# A helical minibinder against FabZ

FabZ (3-hydroxyacyl-[acyl-carrier-protein] dehydratase) is an enzyme of bacterial fatty acid synthesis. The site addressed here spanned helices, strands and loops, and a 94-residue minibinder met it with its first and fourth helices.

Target sequence: MSDIMDIQEILTYLPQRYPILMIDKVIKIVPGKSIVALKNVTVNEPYFLGHFPGNPIMPGVLILETMAQATGILALHANRENKEGFLYLFAGIDEARFKKPVVPGDQLLIEAEVLKVKGNVWKCKVIAKVGNELACEAILMGAGRKC

Starting binder: GRRRRRRRRRAFDMMLGMLGLIFKAFGGKKFGEKVMKQVESLAPVFLKENPTREEMEKAIEKVVEKAMGGKDEELAYTLRIYLTLMATYFRASS

The two are predicted to dock like this:
């Protein structure tokens, strides 16, 4: 599968930078409908120092952050003619479920699908996978806001 | 200047909102609201010009302590991590 967006293009969409930026690459995007993005999870990530000593597991908070960034790319890409004038503000999480621990060496694949778009408000079903196994799922809502 | 300060304030507000929603999902509505209130108090330190690492670390630990209230140690650590990532961003962008 060919790359759709590398990190340089992602930086034109997402306002996040080091060290809060999580998404490494977008491998598929259907404008306004769905996105597949990835994060490589490595041993050098700072949160593994304390989560947990001797047992590195990616915090669920950061898995959700990664999923939210994927939805941000999808929304900003759909409005790319005007992306310079918008921020994507995360507005809600429903039905978050964590299934499998995510550890160094994993490639976290984020699949987001739009359930509803009303105005600048986006509602997405989002899942995070390692290989074929579900690590996390949630309903994420956010809004583009003119800035 | 003024434009830079506005962008930093907007980034802070965005992260505050997201953080509150995430922690509400893990710890319940009251916990999420408490986290949002405590983290909002970080704005003066996070948004000032040239904040030091030490200032931010001290402010973060105070917020984590106040938000704990006998709460889950895992949630306390993940709050600290999220705030540390925020602080790193705001120091780099100051």
């Amino acid at each position: 599968m060919s790359d759709i967006m590398d990190i340089q293009e992602i930086l034109t969409y997402l306002p996040q930078r080091y060290p809060i930026l999580m998404i490494d690459k977008v491998i598929k995007i259907v404008p306004g409908k769905s996105i597949v993005a990835l994060k490589n999870v490595t041993v050098n990530e700072p949160y593994f120092l304390g989560h947990f000593p001797g047992n590195p597991i990616m915090p669920g908070v950061l898995i959700l952050e990664t999923m939210a960034q994927a939805t941000g790319i999808l929304a900003l890409h759909a409005n790319r003619e005007n992306k310079e004038g918008f921020l994507y503000l995360f507005a809600g999480i429903d039905e978050a479920r964590f299934k499998k621990p995510v550890v160094p060496g994993d490639q976290l694949l984020i699949e987001a699908e739009v359930l509803k778009v009303k105005g600048n408000v986006w509602k997405c079903k989002v899942i995070a996978k390692v290989g074929n196994e579900l690590a996390c799922e949630a309903i994420l809502m956010g809004a583009g806001r003119k800035c | 200047g003024r434009r830079r300060r506005r962008r930093r304030r907007r980034a802070f507000d965005m992260m505050l909102g997201m953080l509150g929603l995430i922690f509400k999902a893990f710890g319940g509505k009251k916990f999420g609201e408490k986290v949002m209130k405590q983290v909002e108090s970080l704005a003066p330190v996070f948004l000032k010009e040239n904040p030091t690492r030490e200032e931010m670390e001290k402010a973060i630990e105070k917020v984590v302590e106040k938000a704990m209230g006998g709460k889950d140690e895992e949630l306390a650590y993940t709050l600290r991590i999220y705030l540390t990532l925020m602080a790193t961003y705001f120091r780099a962008s100051s």

All structures and binding effects were predicted by computer, and none was measured. Each trial altered the parent, meaning the best binder so far, and was compared with it.

## The two interface helices

Trial 1 combined M to R at position 14 with E to D at position 74. The methionine had touched target P15 and L89, and the glutamate target F52. The predicted call was worse. The variant could not be placed reliably on the target, so contacts offered no explanation.

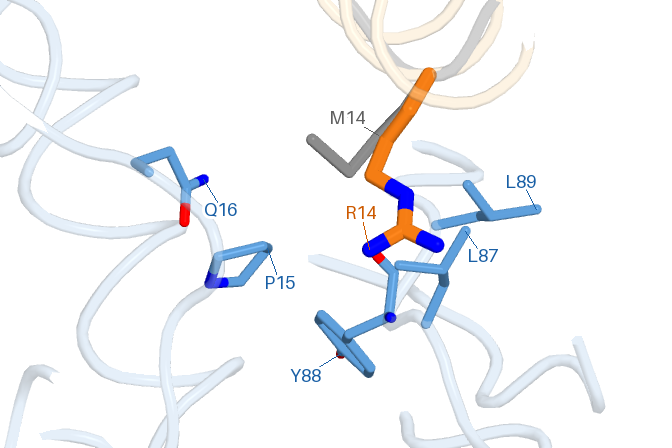
M to R at position 14, overlaid on the parent's pose, with the old side chain gray, the new one orange and target residues, including P15 and L89, blue. These views use one predicted model apiece and draw its polar contacts as dashes; some don't hold up in repeat predictions, and the text doesn't count them.

Trial 2 paired Y to F at position 77 with L to D at position 85. The tyrosine had hydrogen-bonded to the backbone of target Y47 and G50, while the leucine lay against target P19 and L62. Predicted affinity went down. No dependable pose emerged, but losing the hydroxyl or burying a charge could each have been costly.

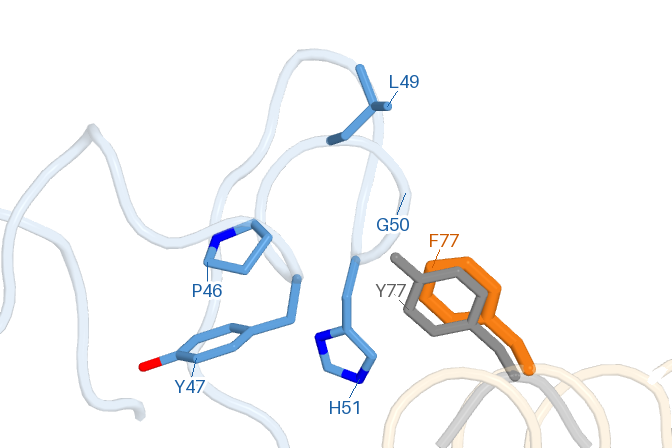
Y to F at position 77, overlaid on the parent's pose near target Y47 and G50.

Trial 3 made E to L at position 74 and T to L at position 78, where the old residues had touched target F52 and V61, respectively. The pair weakened modelled binding. The variant's placement was uncertain, and neither leucine could be blamed individually.

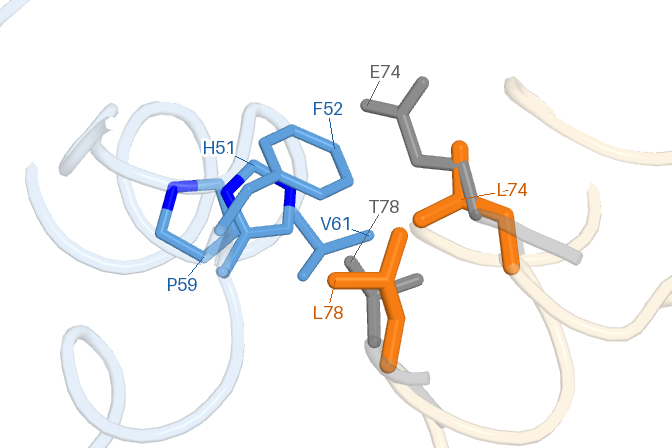
E to L at position 74 and T to L at position 78, near target F52 and V61.

Trial 4 joined F to L at position 26 with Y to V at position 89. The phenylalanine had rested on target G60, V61 and F98, and the tyrosine on target R17. The prediction was unfavorable. No trustworthy complex resulted, though removing both rings may have cost packing surface.

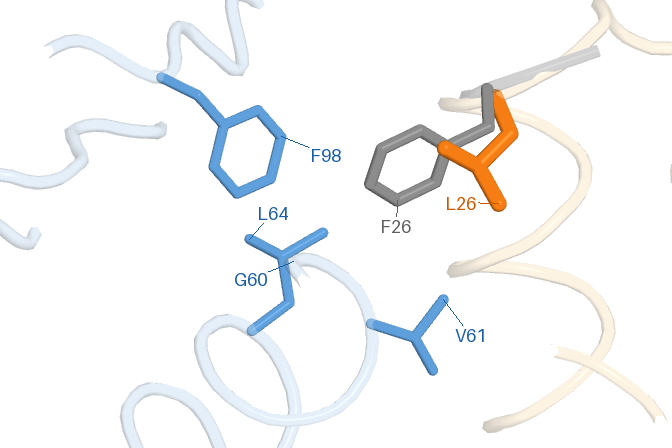
F to L at position 26, overlaid on the parent's pose near target V61 and F98.

Trial 5 made M to L at position 15 and T to V at position 88, which had contacted target I20 and P19, respectively. Our calculations indicated that the pair disfavored complex formation. Without a reliable pose, the cost of these conservative substitutions went unexplained.

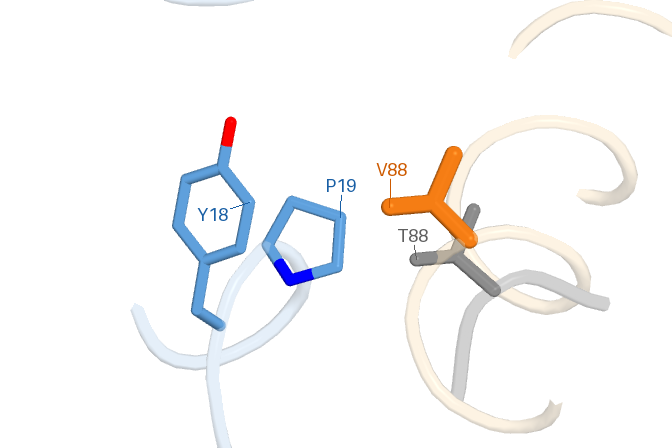
T to V at position 88, beside target Y18 and P19.

Trial 6 combined I to P at position 22 with Y to F at position 77. The isoleucine had touched target V61, and the tyrosine had bonded to the target backbone. Next to the parent, the variant was predicted to bind worse. Its pose was unresolved. Proline may have distorted helix 1, although the missing hydroxyl was also a suspect.

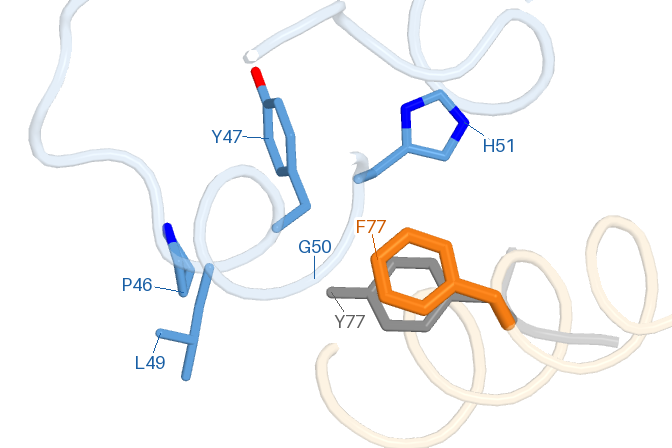
Y to F at position 77, overlaid on the parent's pose near target Y47, G50 and H51.

## The surface around target V61

Trial 7 made A to V at position 25, where alanine had only grazed target I93. The computed call was no real difference, and the parent stayed. Valine reached target I93 and A96, but binder Y77 lost its bond to target Y47 and binder Y82 its contact with target I20, perhaps cancelling the gain.

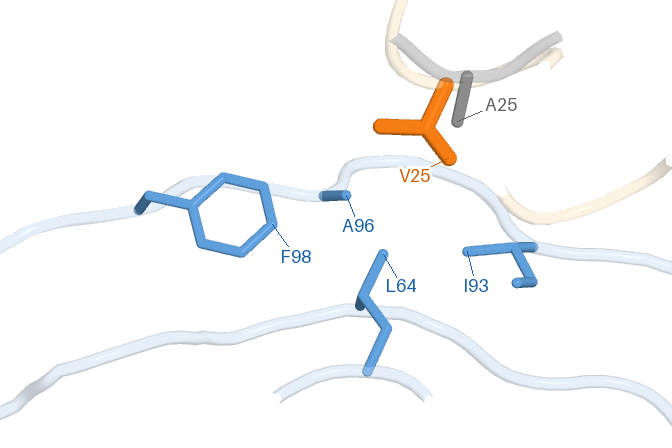
A to V at position 25, near target I93 and A96.

Trial 8 made Y to F at position 82. The tyrosine had touched target I20 and V61 and hydrogen-bonded to target E65. Predicted affinity was about flat, and the substitution was not kept. The ring now met target L62, while other contacts came and went. The hydroxyl seemed dispensable in this parent.

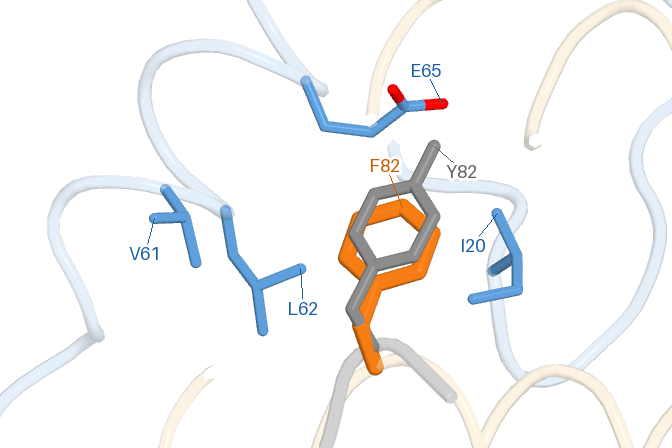
Y to F at position 82, among target I20, V61, L62 and E65.

Trial 9 paired F to D at position 26 with E to L at position 74. The ring had covered target G60, V61 and F98, and the glutamate had met target F52. These substitutions were expected to weaken binding. No pose was dependable, but a carboxylate probably suited the nonpolar patch poorly.

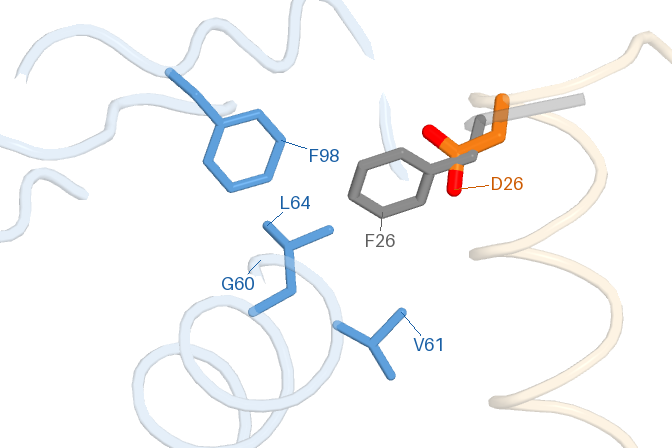
F to D at position 26, overlaid on the parent's pose near target V61, L64 and F98.

Trial 10 made F to W at position 23 and I to L at position 81, which had leaned on target V61 and Y47, respectively. The modelled effect was unfavorable. Added bulk or altered branching may have spoiled the fit, but the complex was too uncertain to tell.

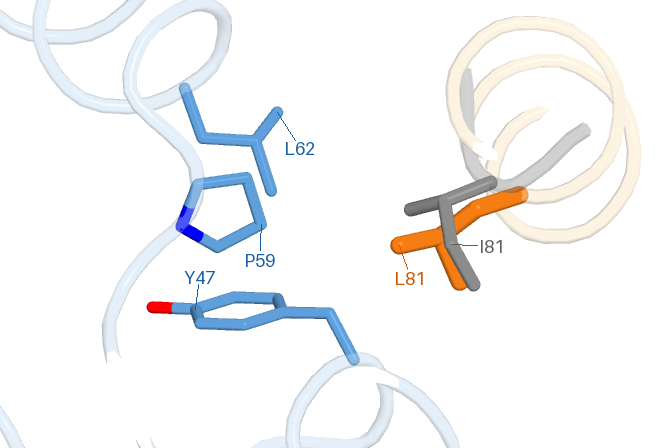
I to L at position 81, near target Y47, P59 and L62.

Trial 11 combined A to M at position 11 with F to M at position 26. The alanine had made no lasting contact, while the phenylalanine had touched target G60, V61 and F98. Our calculations indicated that the pair strongly favored complex formation, and the variant became the parent. Binder M11 reached target P15, binder M26 lay on target V61, and contacts shifted along both helices. Longer reach at one position and flexibility at the other may have improved the seating, but their contributions were not separated.

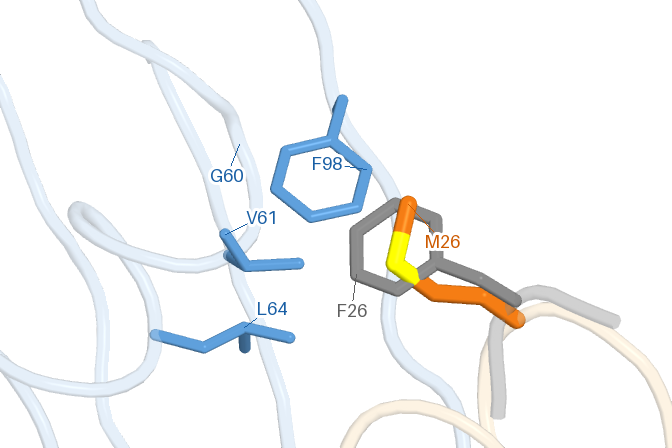
F to M at position 26, near target G60, V61, L64 and F98.

Trial 12 made T to N at position 78, where threonine had rested against target V61. Next to the parent, this variant was predicted to bind far better, and it was carried forward. Asparagine kept that contact and hydrogen-bonded to the backbone of target G60 and V61, while binder I22 and F23 gained packing. Its amide probably reached backbone groups that the shorter threonine could not, and that leucine had no side-chain chemistry to satisfy.

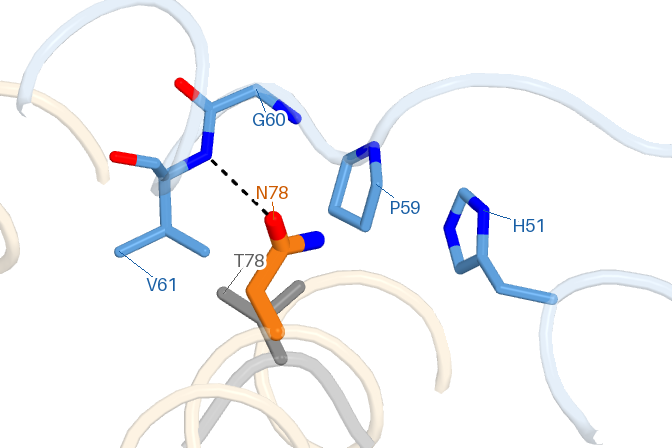
T to N at position 78, beside target G60 and V61.

## Target E65 and the surrounding interface

Trial 13 joined E to L at position 74 with Y to H at position 82. The glutamate had brushed target H51 and F52, while the tyrosine had touched target V61 and bonded to target E65. The predicted call was far worse. No reliable pose was available to explain it. Histidine may have been too small or polar where phenylalanine had earlier been tolerated, but leucine at 74 had also appeared in other losing pairs.

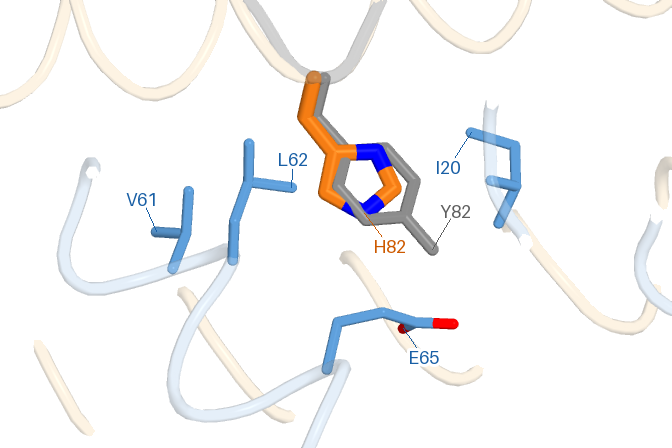
Y to H at position 82, near target V61 and E65.

Trial 14 made F to V at position 23, whose ring had touched target V61. Computed affinity stayed about level, and the parent was retained. Valine made no persistent contact, suggesting that the ring had contributed little.

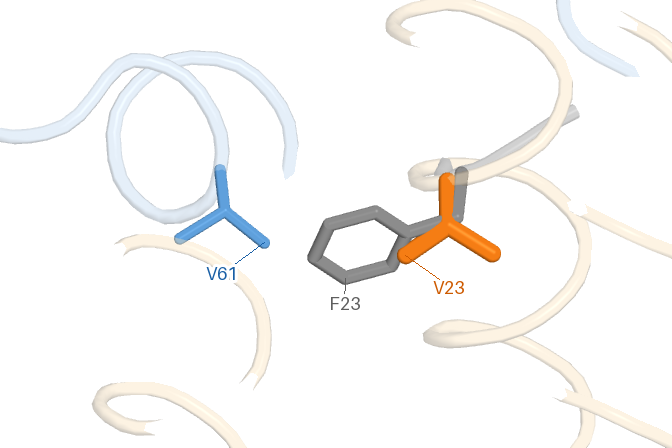
F to V at position 23, with target V61.

Trial 15 paired F to R at position 23 with L to M at position 85. The ring had met target V61, and the leucine target P19, I20 and L62. The pair greatly weakened predicted binding, and the parent stayed. Arginine found no steady partner, methionine traded target I20 for Y47, and binder N78 lost its backbone hydrogen bonds. That loss plausibly mattered, though either substitution could have caused it.

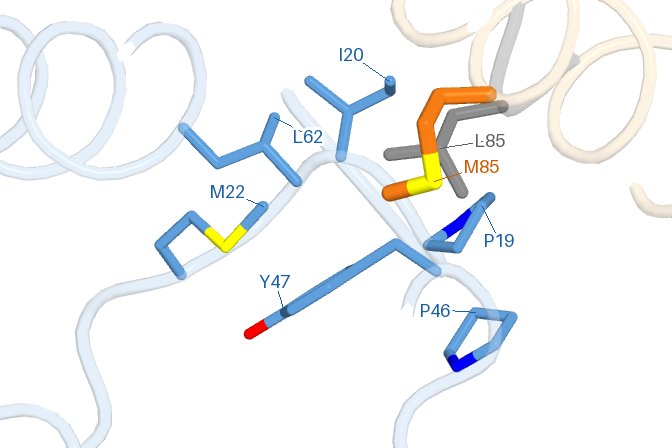
L to M at position 85, among target P19, I20, Y47 and L62.

Trial 16 combined M to R at position 18 with F to M at position 23. The methionine had touched target E65, A68 and F90, and the ring target V61. The prediction was favorable, and the variant became the parent. Binder R18 formed a salt bridge with target E65, binder M23 only skimmed target V61, and binder Y77 regained its bond to target Y47. Charge pairing was the likeliest reason, although arginine was never tested alone.

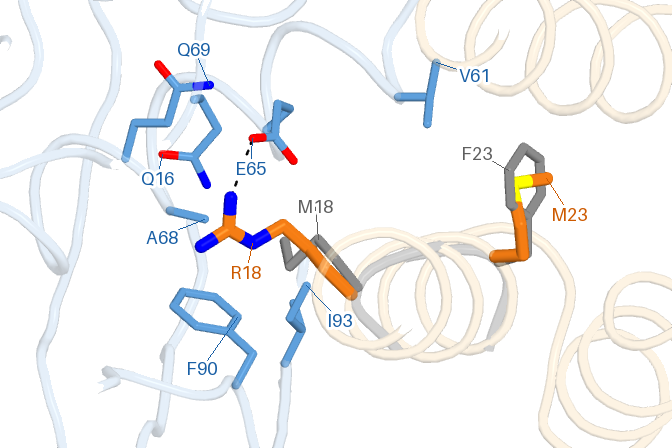
M to R at position 18 and F to M at position 23, near target V61, E65 and A68.

Trial 17 made I to V at position 22 and A to V at position 25. The isoleucine had contacted target V61, L64, E65 and I93, and the alanine target I93. Our calculations indicated that the pair disfavored complex formation, so it was dropped. Binder V22 kept only target V61 and L64, binder V25 stayed on target I93, and binder M26 lost target L64 and F98. Moving bulk one turn along the helix apparently loosened the packing.

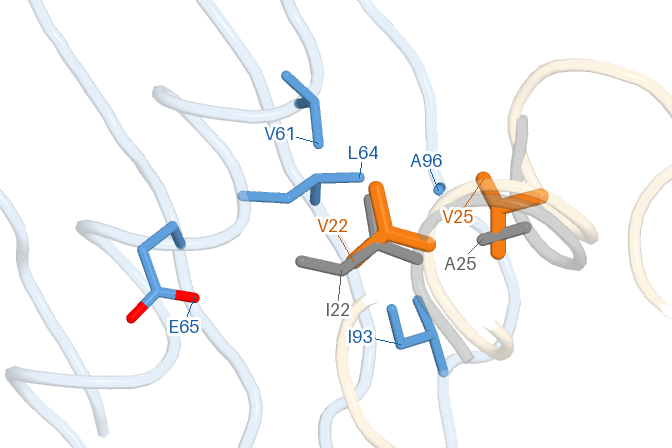
I to V at position 22 and A to V at position 25, near target V61, L64 and I93.

Trial 18 paired E to N at position 74 with A to L at position 92. The glutamate had hydrogen-bonded to target H51, while the alanine had lacked a stable contact. The variant was predicted to bind about as well as the parent and was not adopted. Asparagine preserved the bond, suggesting that charge was unnecessary there, and leucine reached target Y18 without evident benefit.

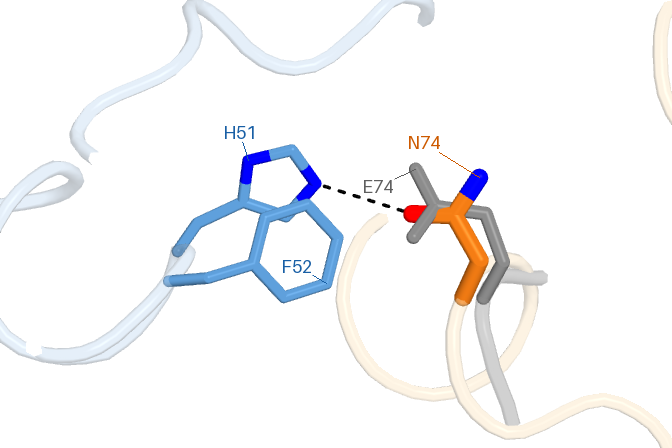
E to N at position 74, beside target H51 and F52.

## The interface as a whole

The best design came from trial 16, with a confidently modelled interface and far better predicted binding than the start. It carried A to M at position 11, M to R at position 18, F to M at positions 23 and 26, and T to N at position 78.

Final binder: GRRRRRRRRRMFDMMLGRLGLIMKAMGGKKFGEKVMKQVESLAPVFLKENPTREEMEKAIEKVVEKAMGGKDEELAYNLRIYLTLMATYFRASS

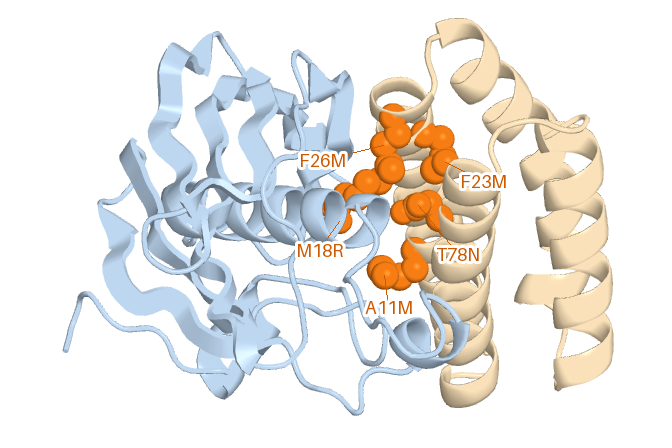
The final complex, with the target pale blue, the binder pale orange and side chains that differ from the start as orange spheres.

The predictions favored nonpolar packing around well-placed polar groups. The clearest preference was asparagine at binder position 78, bonding to the backbone of target G60 and V61. Arginine at 18, facing target E65, and methionines at 11 and 26 were supported only by paired substitutions. Binder I22 and L85 supplied aliphatic packing, and binder Y77 offered a hydroxyl to the target backbone. Binder position 82 accepted tyrosine or phenylalanine in the starting design, position 74 accepted either hydrogen-bonding glutamate or asparagine, and position 23 needed no ring.

The predictions disfavored variants with aspartate on the nonpolar patches at binder positions 26 and 85, proline or valine at 22, or leucine at 74, though each was tested alongside another substitution. Extra hydrophobic contact at 25 or 92 brought no evident predicted gain, so the better guide was matching each side chain to the target group it faced.